# Mutating a minibinder against a 3D domain-containing protein

The target is a 3D domain-containing protein from Bacillales.

Target sequence: NVSKEVTVTATAYSKEEPGMGHMTASGIDLNDNPRVIAVDPSVIPLGSRVYVEGYGEAIAADTGGAIKGNKIDVHLNSAQECYNWGVKQVKVQILD

Starting minibinder: MSEDERMRRLARRVADRLERKLARARLSAAERRGVEIEIAGLRKFADTGEQSDADFGDVPAPNPLDLSGKEYYEVMLALRYADRLARR

All structures and binding outcomes here are computed predictions, and none has been measured in an experiment.

## Proline in place of Gly57

What happens with proline in place of Gly57, in a loop of the binder? The mutation is predicted to be advantageous. Glycine only grazes the target's Lys68, proline makes no lasting contact, and the binder's Arg84 loses touch with the target's Gly19. The contacts do not explain the gain, though proline may helpfully stiffen the loop. This mutant becomes the parent, the design on which further mutations are made and judged.

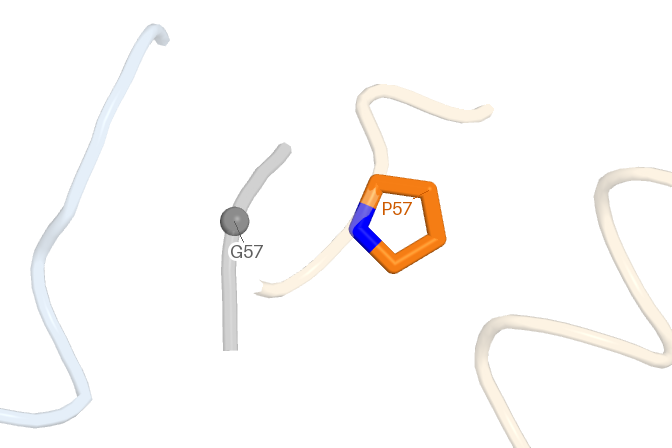
Proline in place of Gly57, with the old binder laid onto the new pose; close-ups show the old side chain in gray, the new in orange and target residues in blue, though none is near enough here. Dashes in these pictures mark polar contacts in a single prediction; the text counts only contacts that most of the models share.

## Alanine in place of Arg84

How does the binder's third helix fare with alanine in place of Arg84? The change is predicted to be tolerated. Arginine forms a salt bridge with the target's Glu17, hydrogen-bonds to its Pro18 backbone and rests against its Met20, whereas alanine just brushes its Gly19. A new hydrogen bond from the binder's Arg88 to that glycine's backbone may compensate. With no advantage, the mutation is not kept.

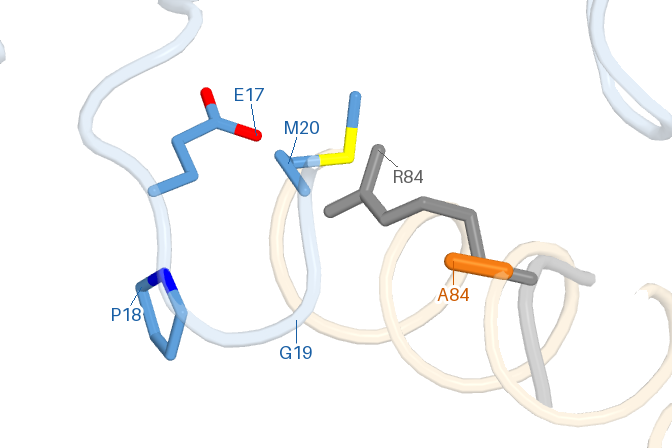
Alanine in place of Arg84, beside the target's Glu17, Pro18, Gly19 and Met20.

## Methionine in place of Arg80

What about methionine in place of Arg80, one helical turn earlier? The calculation disfavors it. On the target, arginine pairs with the charges of Glu17 and Asp73, hydrogen-bonds to the Ala12 backbone and lies against Tyr13. Methionine settles against the target's Gly64 and Ile67 instead. It is long and flexible but uncharged, so it probably leaves this acidic patch poorly satisfied.

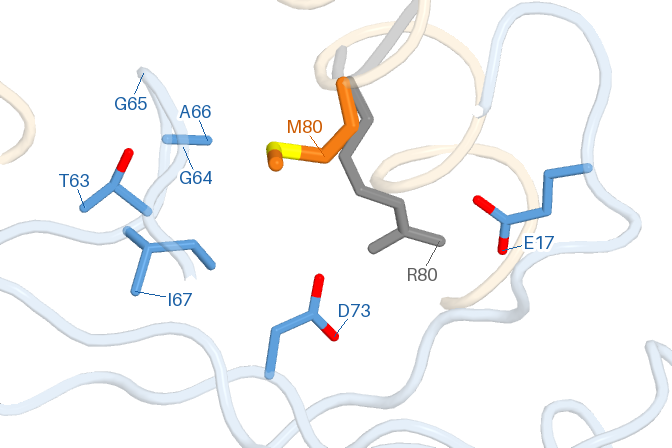
Methionine in place of Arg80, with target residues including Glu17, Gly64, Ile67 and Asp73.

## Threonine in place of Asp83

What does threonine in place of Asp83 do in the same helix? It is predicted to be damaging. Aspartate hydrogen-bonds to the backbone of the target's Gly65, while threonine finds no steady partner. The binder shifts, bringing its Leu85 against that glycine and costing its Arg84 the contacts with the target's Glu17, Pro18 and Met20. The carboxylate may help hold this end of the helix in position.

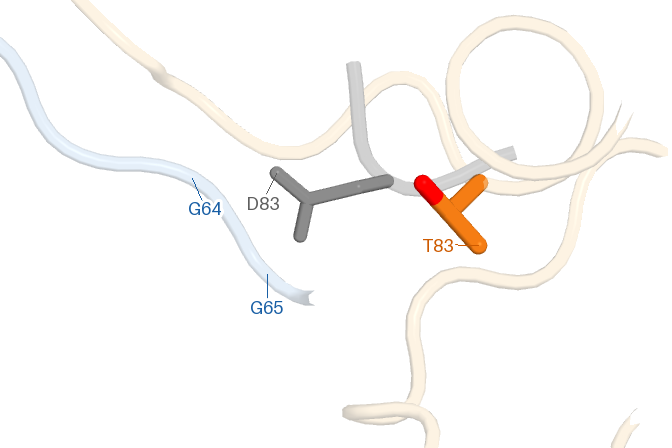
Threonine in place of Asp83, near the target's Gly64 and Gly65.

## Glutamine in place of Gly69

Early in the third helix, what is the effect of glutamine in place of Gly69? This mutant is disfavored by the calculation. Glycine skims the target's Tyr83 and Gly86; glutamine leans on Gly86 and hydrogen-bonds to the target's Asn84 backbone. Farther along, however, the binder's Arg84 loses its polar links to the target's Glu17 and Pro18. Since alanine at 84 is tolerated, that loss is an unlikely full explanation, and the added bulk may make the helix sit less comfortably.

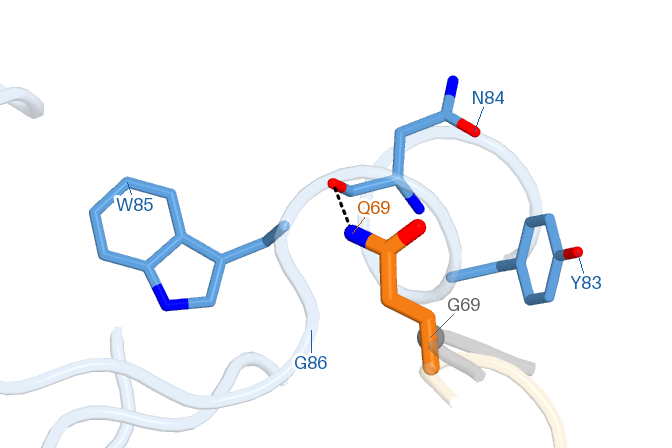
Glutamine in place of Gly69, alongside the target's Tyr83, Asn84, Trp85 and Gly86.

## Tyrosine in place of Met76

How does the middle of that helix respond to tyrosine in place of Met76? The mutation is predicted to be tolerated, with no gain, so the parent stands. Methionine touches the target's Thr11 and Lys71, and tyrosine meets its Ala66 instead. One large, substantially nonpolar side chain apparently can stand in for another here, even with a different partner.

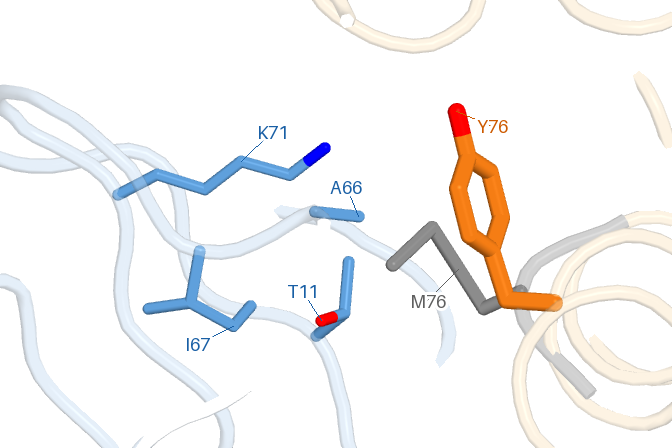
Tyrosine in place of Met76, among the target's Thr11, Ala66, Ile67 and Lys71.

## Lysine in place of Tyr73

And lysine in place of Tyr73, also in the third helix? The calculation strongly disfavors it. Tyrosine hydrogen-bonds to the target's Glu17 and nestles against its Glu17, Cys82 and Tyr83. Lysine still touches Tyr83, forms a salt bridge with Glu17 and bonds to the target's Ala12 backbone. Elsewhere, the binder's Phe56 and Asp58 gain contacts while its Lys70 and Arg84 lose some. The new polar links seem a poor exchange for the broad surface of a ring.

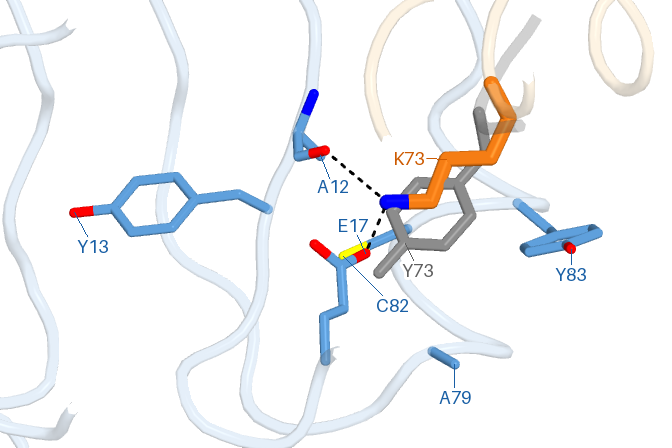
Lysine in place of Tyr73, with target residues including Ala12, Glu17, Cys82 and Tyr83.

## Glutamine in place of Met76

What follows from glutamine in place of Met76? The change is predicted to be damaging. Methionine's contacts with the target's Thr11 and Lys71 disappear, glutamine establishes none of its own, and the binder's Asp83 lets go of the target's Gly65. Glutamine is close to methionine in size but more polar. Given that tyrosine is tolerated, nonpolar surface probably matters more here than exact shape.

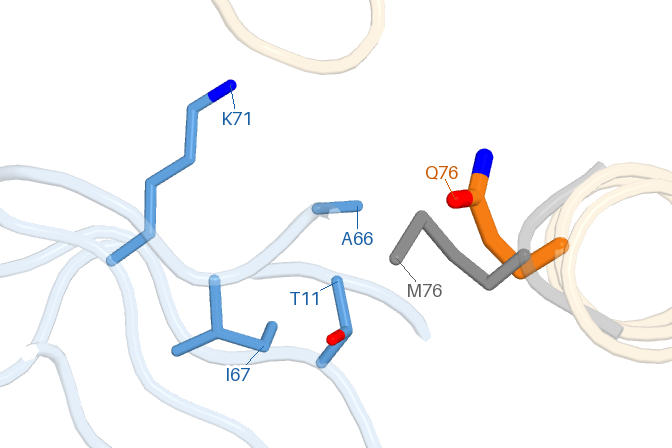
Glutamine in place of Met76, near the target's Thr11, Ala66, Ile67 and Lys71.

## Tyrosine in place of Arg80

How does tyrosine in place of Arg80 compare with the parent? It is disfavored by the calculation. Tyrosine lies against the target's Met20 and hydrogen-bonds to its backbone, giving up arginine's links to the target's Ala12, Tyr13, Glu17 and Asp73. The pose moves, and the binder's Asp55 gains a salt bridge with the target's Lys68. The rearranged interface apparently cannot repay the loss of the arginine network.

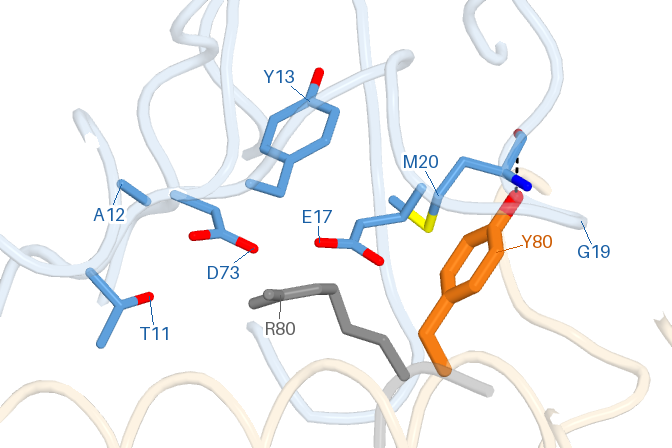
Tyrosine in place of Arg80, with target residues including Tyr13, Glu17, Met20 and Asp73.

## Glutamate in place of Leu79

Next door on the helix, what comes of glutamate in place of Leu79? This mutation is predicted to be damaging. Neither side chain holds a contact with the target, and the binder's Arg84 even gains a hydrogen bond and packing with the target's Gly19. The contacts leave the result unexplained, though a charge may be unwelcome where leucine supports the binder's own fold.

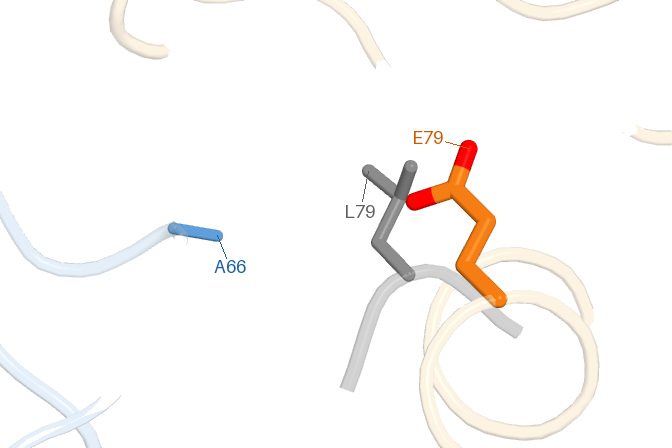
Glutamate in place of Leu79, near the target's Ala66.

## Histidine in place of Arg80

What would you expect from histidine in place of Arg80? The calculation disfavors the mutant. Histidine hydrogen-bonds to the target's Asp73 but loses arginine's contacts with the target's Ala12, Tyr13 and Glu17. Shorter and usually neutral, it seems able to do only part of the work of arginine's broad, charged tip.

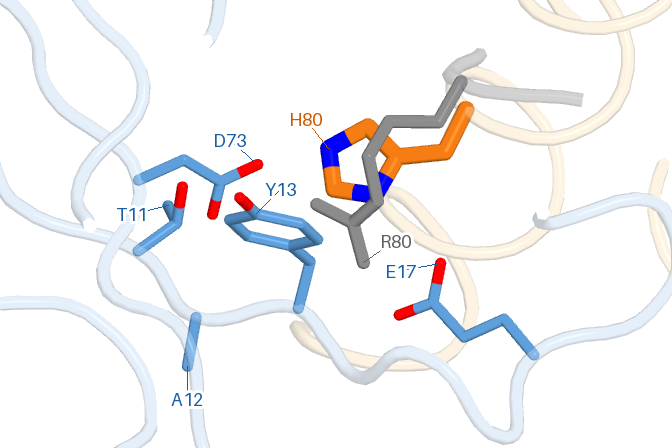
Histidine in place of Arg80, with the target's Thr11, Ala12, Tyr13, Glu17 and Asp73.

## Valine in place of Tyr73

Where does valine in place of Tyr73 leave the design? The mutation is predicted to be severely damaging. Valine keeps touching the target's Tyr83, but loses the hydrogen bond to the target's Glu17 and the close fit against Glu17 and Cys82. Taken with lysine, this suggests that neither a polar tip nor a small hydrophobic group is enough. Tyrosine offers a broad ring and a polar tip together.

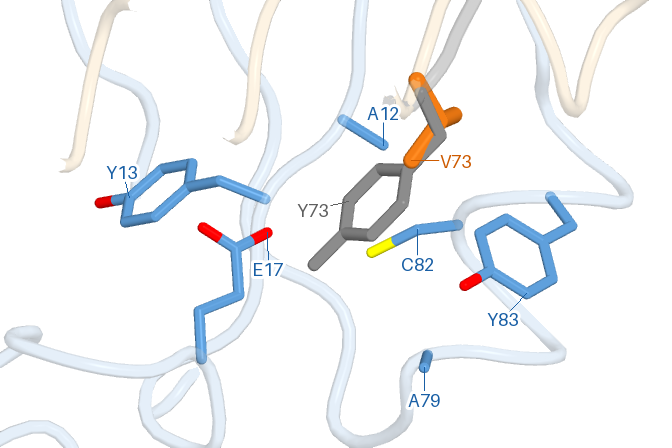
Valine in place of Tyr73, with target residues including Glu17, Ala79, Cys82 and Tyr83.

## Serine in place of Pro62

In the loop before the third helix, what does serine in place of Pro62 bring? It is disfavored by the calculation. The parent's proline sits against the target's Lys88 and Gln89, whereas serine has no persistent contact. The binder's Arg84 also loses its polar links to the target's Glu17 and Pro18. Proline may provide both a packing surface and a restraint on the loop.

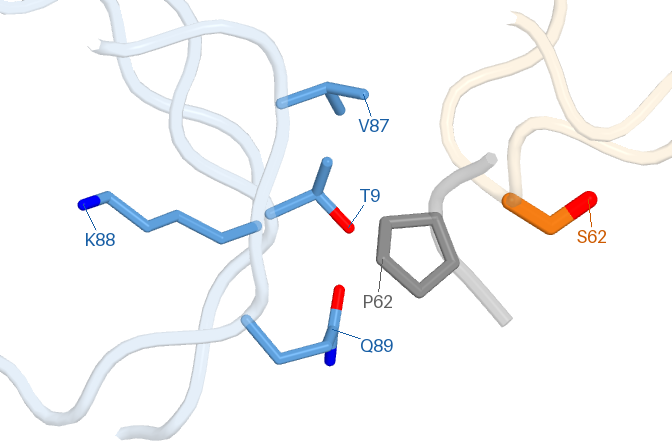
Serine in place of Pro62, near the target's Thr9, Val87, Lys88 and Gln89.

## Glycine in place of Asp83

How does the binder fare with glycine in place of Asp83? The change is predicted to be highly damaging. As with threonine, the hydrogen bond to the target's Gly65 vanishes, the pose shifts and the binder's Arg84 loses its partners. Glycine also tends to destabilize helices, which could explain why it costs more than threonine.

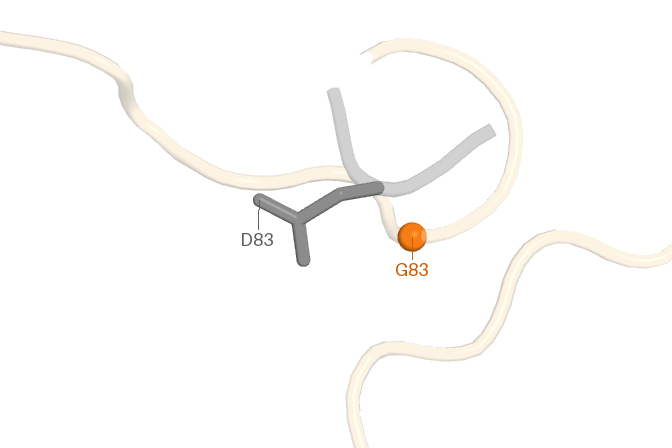
Glycine in place of Asp83, with the old binder laid onto the new pose and no target residue near enough to draw.

## Serine in place of Leu27

What about serine in place of Leu27, in an earlier loop of the binder? The calculation disfavors it. Neither residue steadily engages the target, so the contacts offer no explanation. Leucine may help the binder's helices hold together in a way that a small polar side chain cannot.

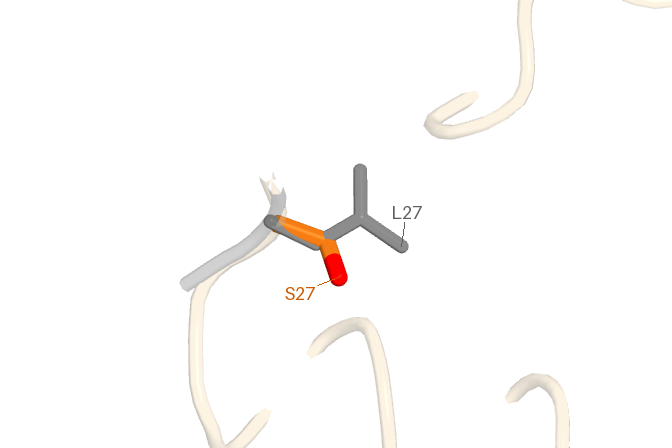
Serine in place of Leu27, with no target residue close enough to show.

## Valine in place of Arg80

Back in the third helix, what results from valine in place of Arg80? This mutant is strongly disfavored by the calculation. Arginine's salt bridges, backbone hydrogen bond and packing give way to a glancing touch on the target's Asp73. Valine lacks both reach and charge, and its branching close to the backbone may also suit the helix poorly.

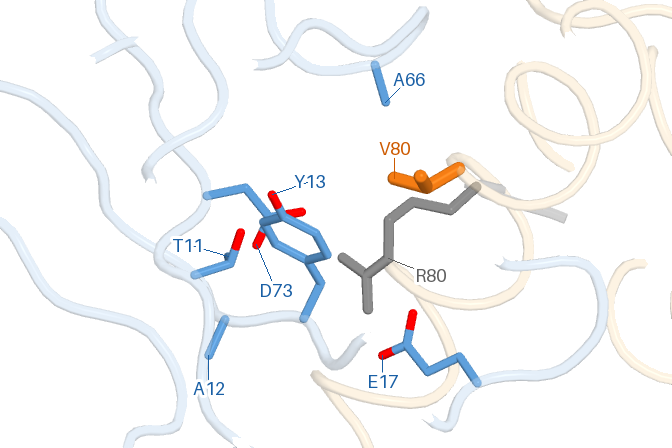
Valine in place of Arg80, with target residues including Ala12, Tyr13, Glu17 and Asp73.

## Isoleucine in place of Tyr81

One residue along, what is the effect of isoleucine in place of Tyr81? It is predicted to be very damaging. Tyrosine rests on the target's Pro18, which isoleucine scarcely reaches, and the binder's Arg84 loses its bonds to the target's Glu17 and Pro18. Aromatic rings often stack well against proline, so the flat face probably supplies something that hydrophobicity alone does not.

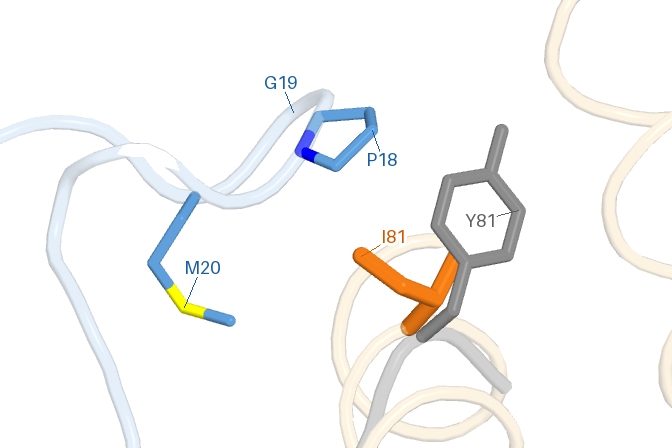
Isoleucine in place of Tyr81, beside the target's Pro18, Gly19 and Met20.

## Leucine in place of Arg80

How does leucine in place of Arg80 turn out? The calculation disfavors it heavily. Leucine tucks against the target's Gly64, Ala66 and Ile67, leaving arginine's partners Ala12, Tyr13, Glu17 and Asp73. As with methionine, nonpolar packing seems unable to replace charge pairing. The contacts do not show why leucine fares worse than methionine.

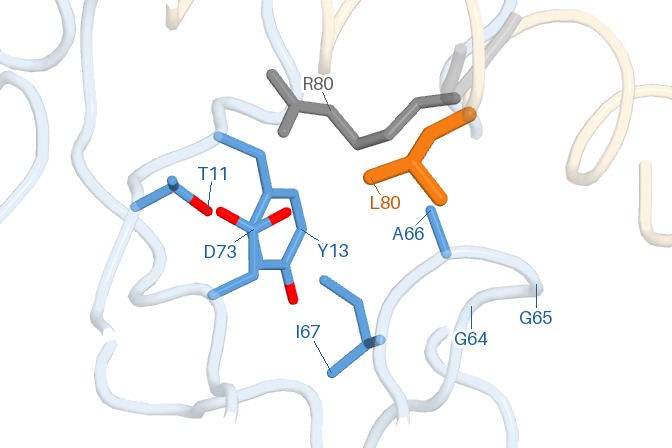
Leucine in place of Arg80, with target residues including Gly64, Ala66, Ile67 and Asp73.

## Phenylalanine in place of Gln51

What happens with phenylalanine in place of Gln51, in a binder loop? The mutation is favored by the calculation. Neither residue makes a lasting contact with the target, but the binder's Phe56 now lies against the target's Gly65. The benefit may therefore be indirect, arising from how the loop is arranged. The mutation is kept.

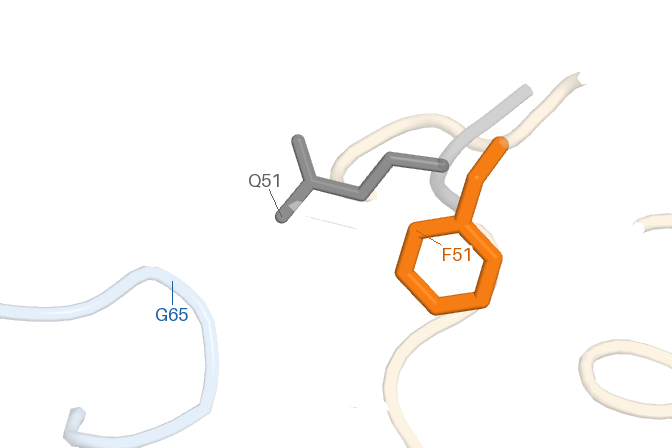
Phenylalanine in place of Gln51, with the target's Gly65.

## What the target wants from a binder

The best design carries proline in place of Gly57 and phenylalanine in place of Gln51. The calculation strongly favors it over the starting design and predicts its interface with confidence.

Final sequence: MSEDERMRRLARRVADRLERKLARARLSAAERRGVEIEIAGLRKFADTGEFSDADFPDVPAPNPLDLSGKEYYEVMLALRYADRLARR

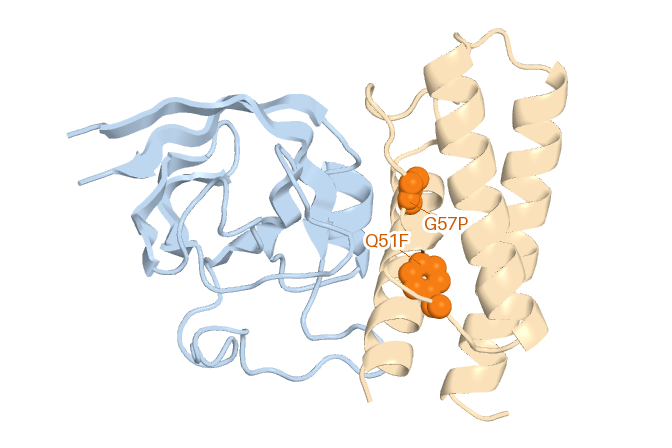
The whole final complex, with the target in pale blue, the binder in pale orange and the changed side chains, Phe51 and Pro57, as orange spheres.

The predictions favor an interface carried by the binder's third helix. At position 80 they prefer arginine over every replacement tried, probably because it spans the target's Glu17 and Asp73 while bonding to its Ala12 backbone. They favor tyrosine at binder position 73, against the target's Glu17, Cys82 and Tyr83, and tyrosine at 81, against its Pro18. Aspartate at binder position 83 appears to steady the pose through the target's Gly65 backbone.

There is more freedom at binder position 76, which accepts methionine or tyrosine but not glutamine, and at 84, where alanine is tolerated despite the loss of a salt bridge. In the binder's loops, the predictions favor keeping Pro62 and adopting Pro57 and Phe51. Neither adopted residue steadily touches the target, which suggests that loop shape matters alongside direct contact.

The predictions argue against trading the key arginine for hydrophobic packing, removing the rings at binder positions 73 and 81, or giving up the carboxylate at 83. They also disfavor glutamine at 69 and the polar replacements tried for Leu27 and Leu79. A new contact is no assurance of better predicted binding, because it must be weighed against whatever the mutation takes away.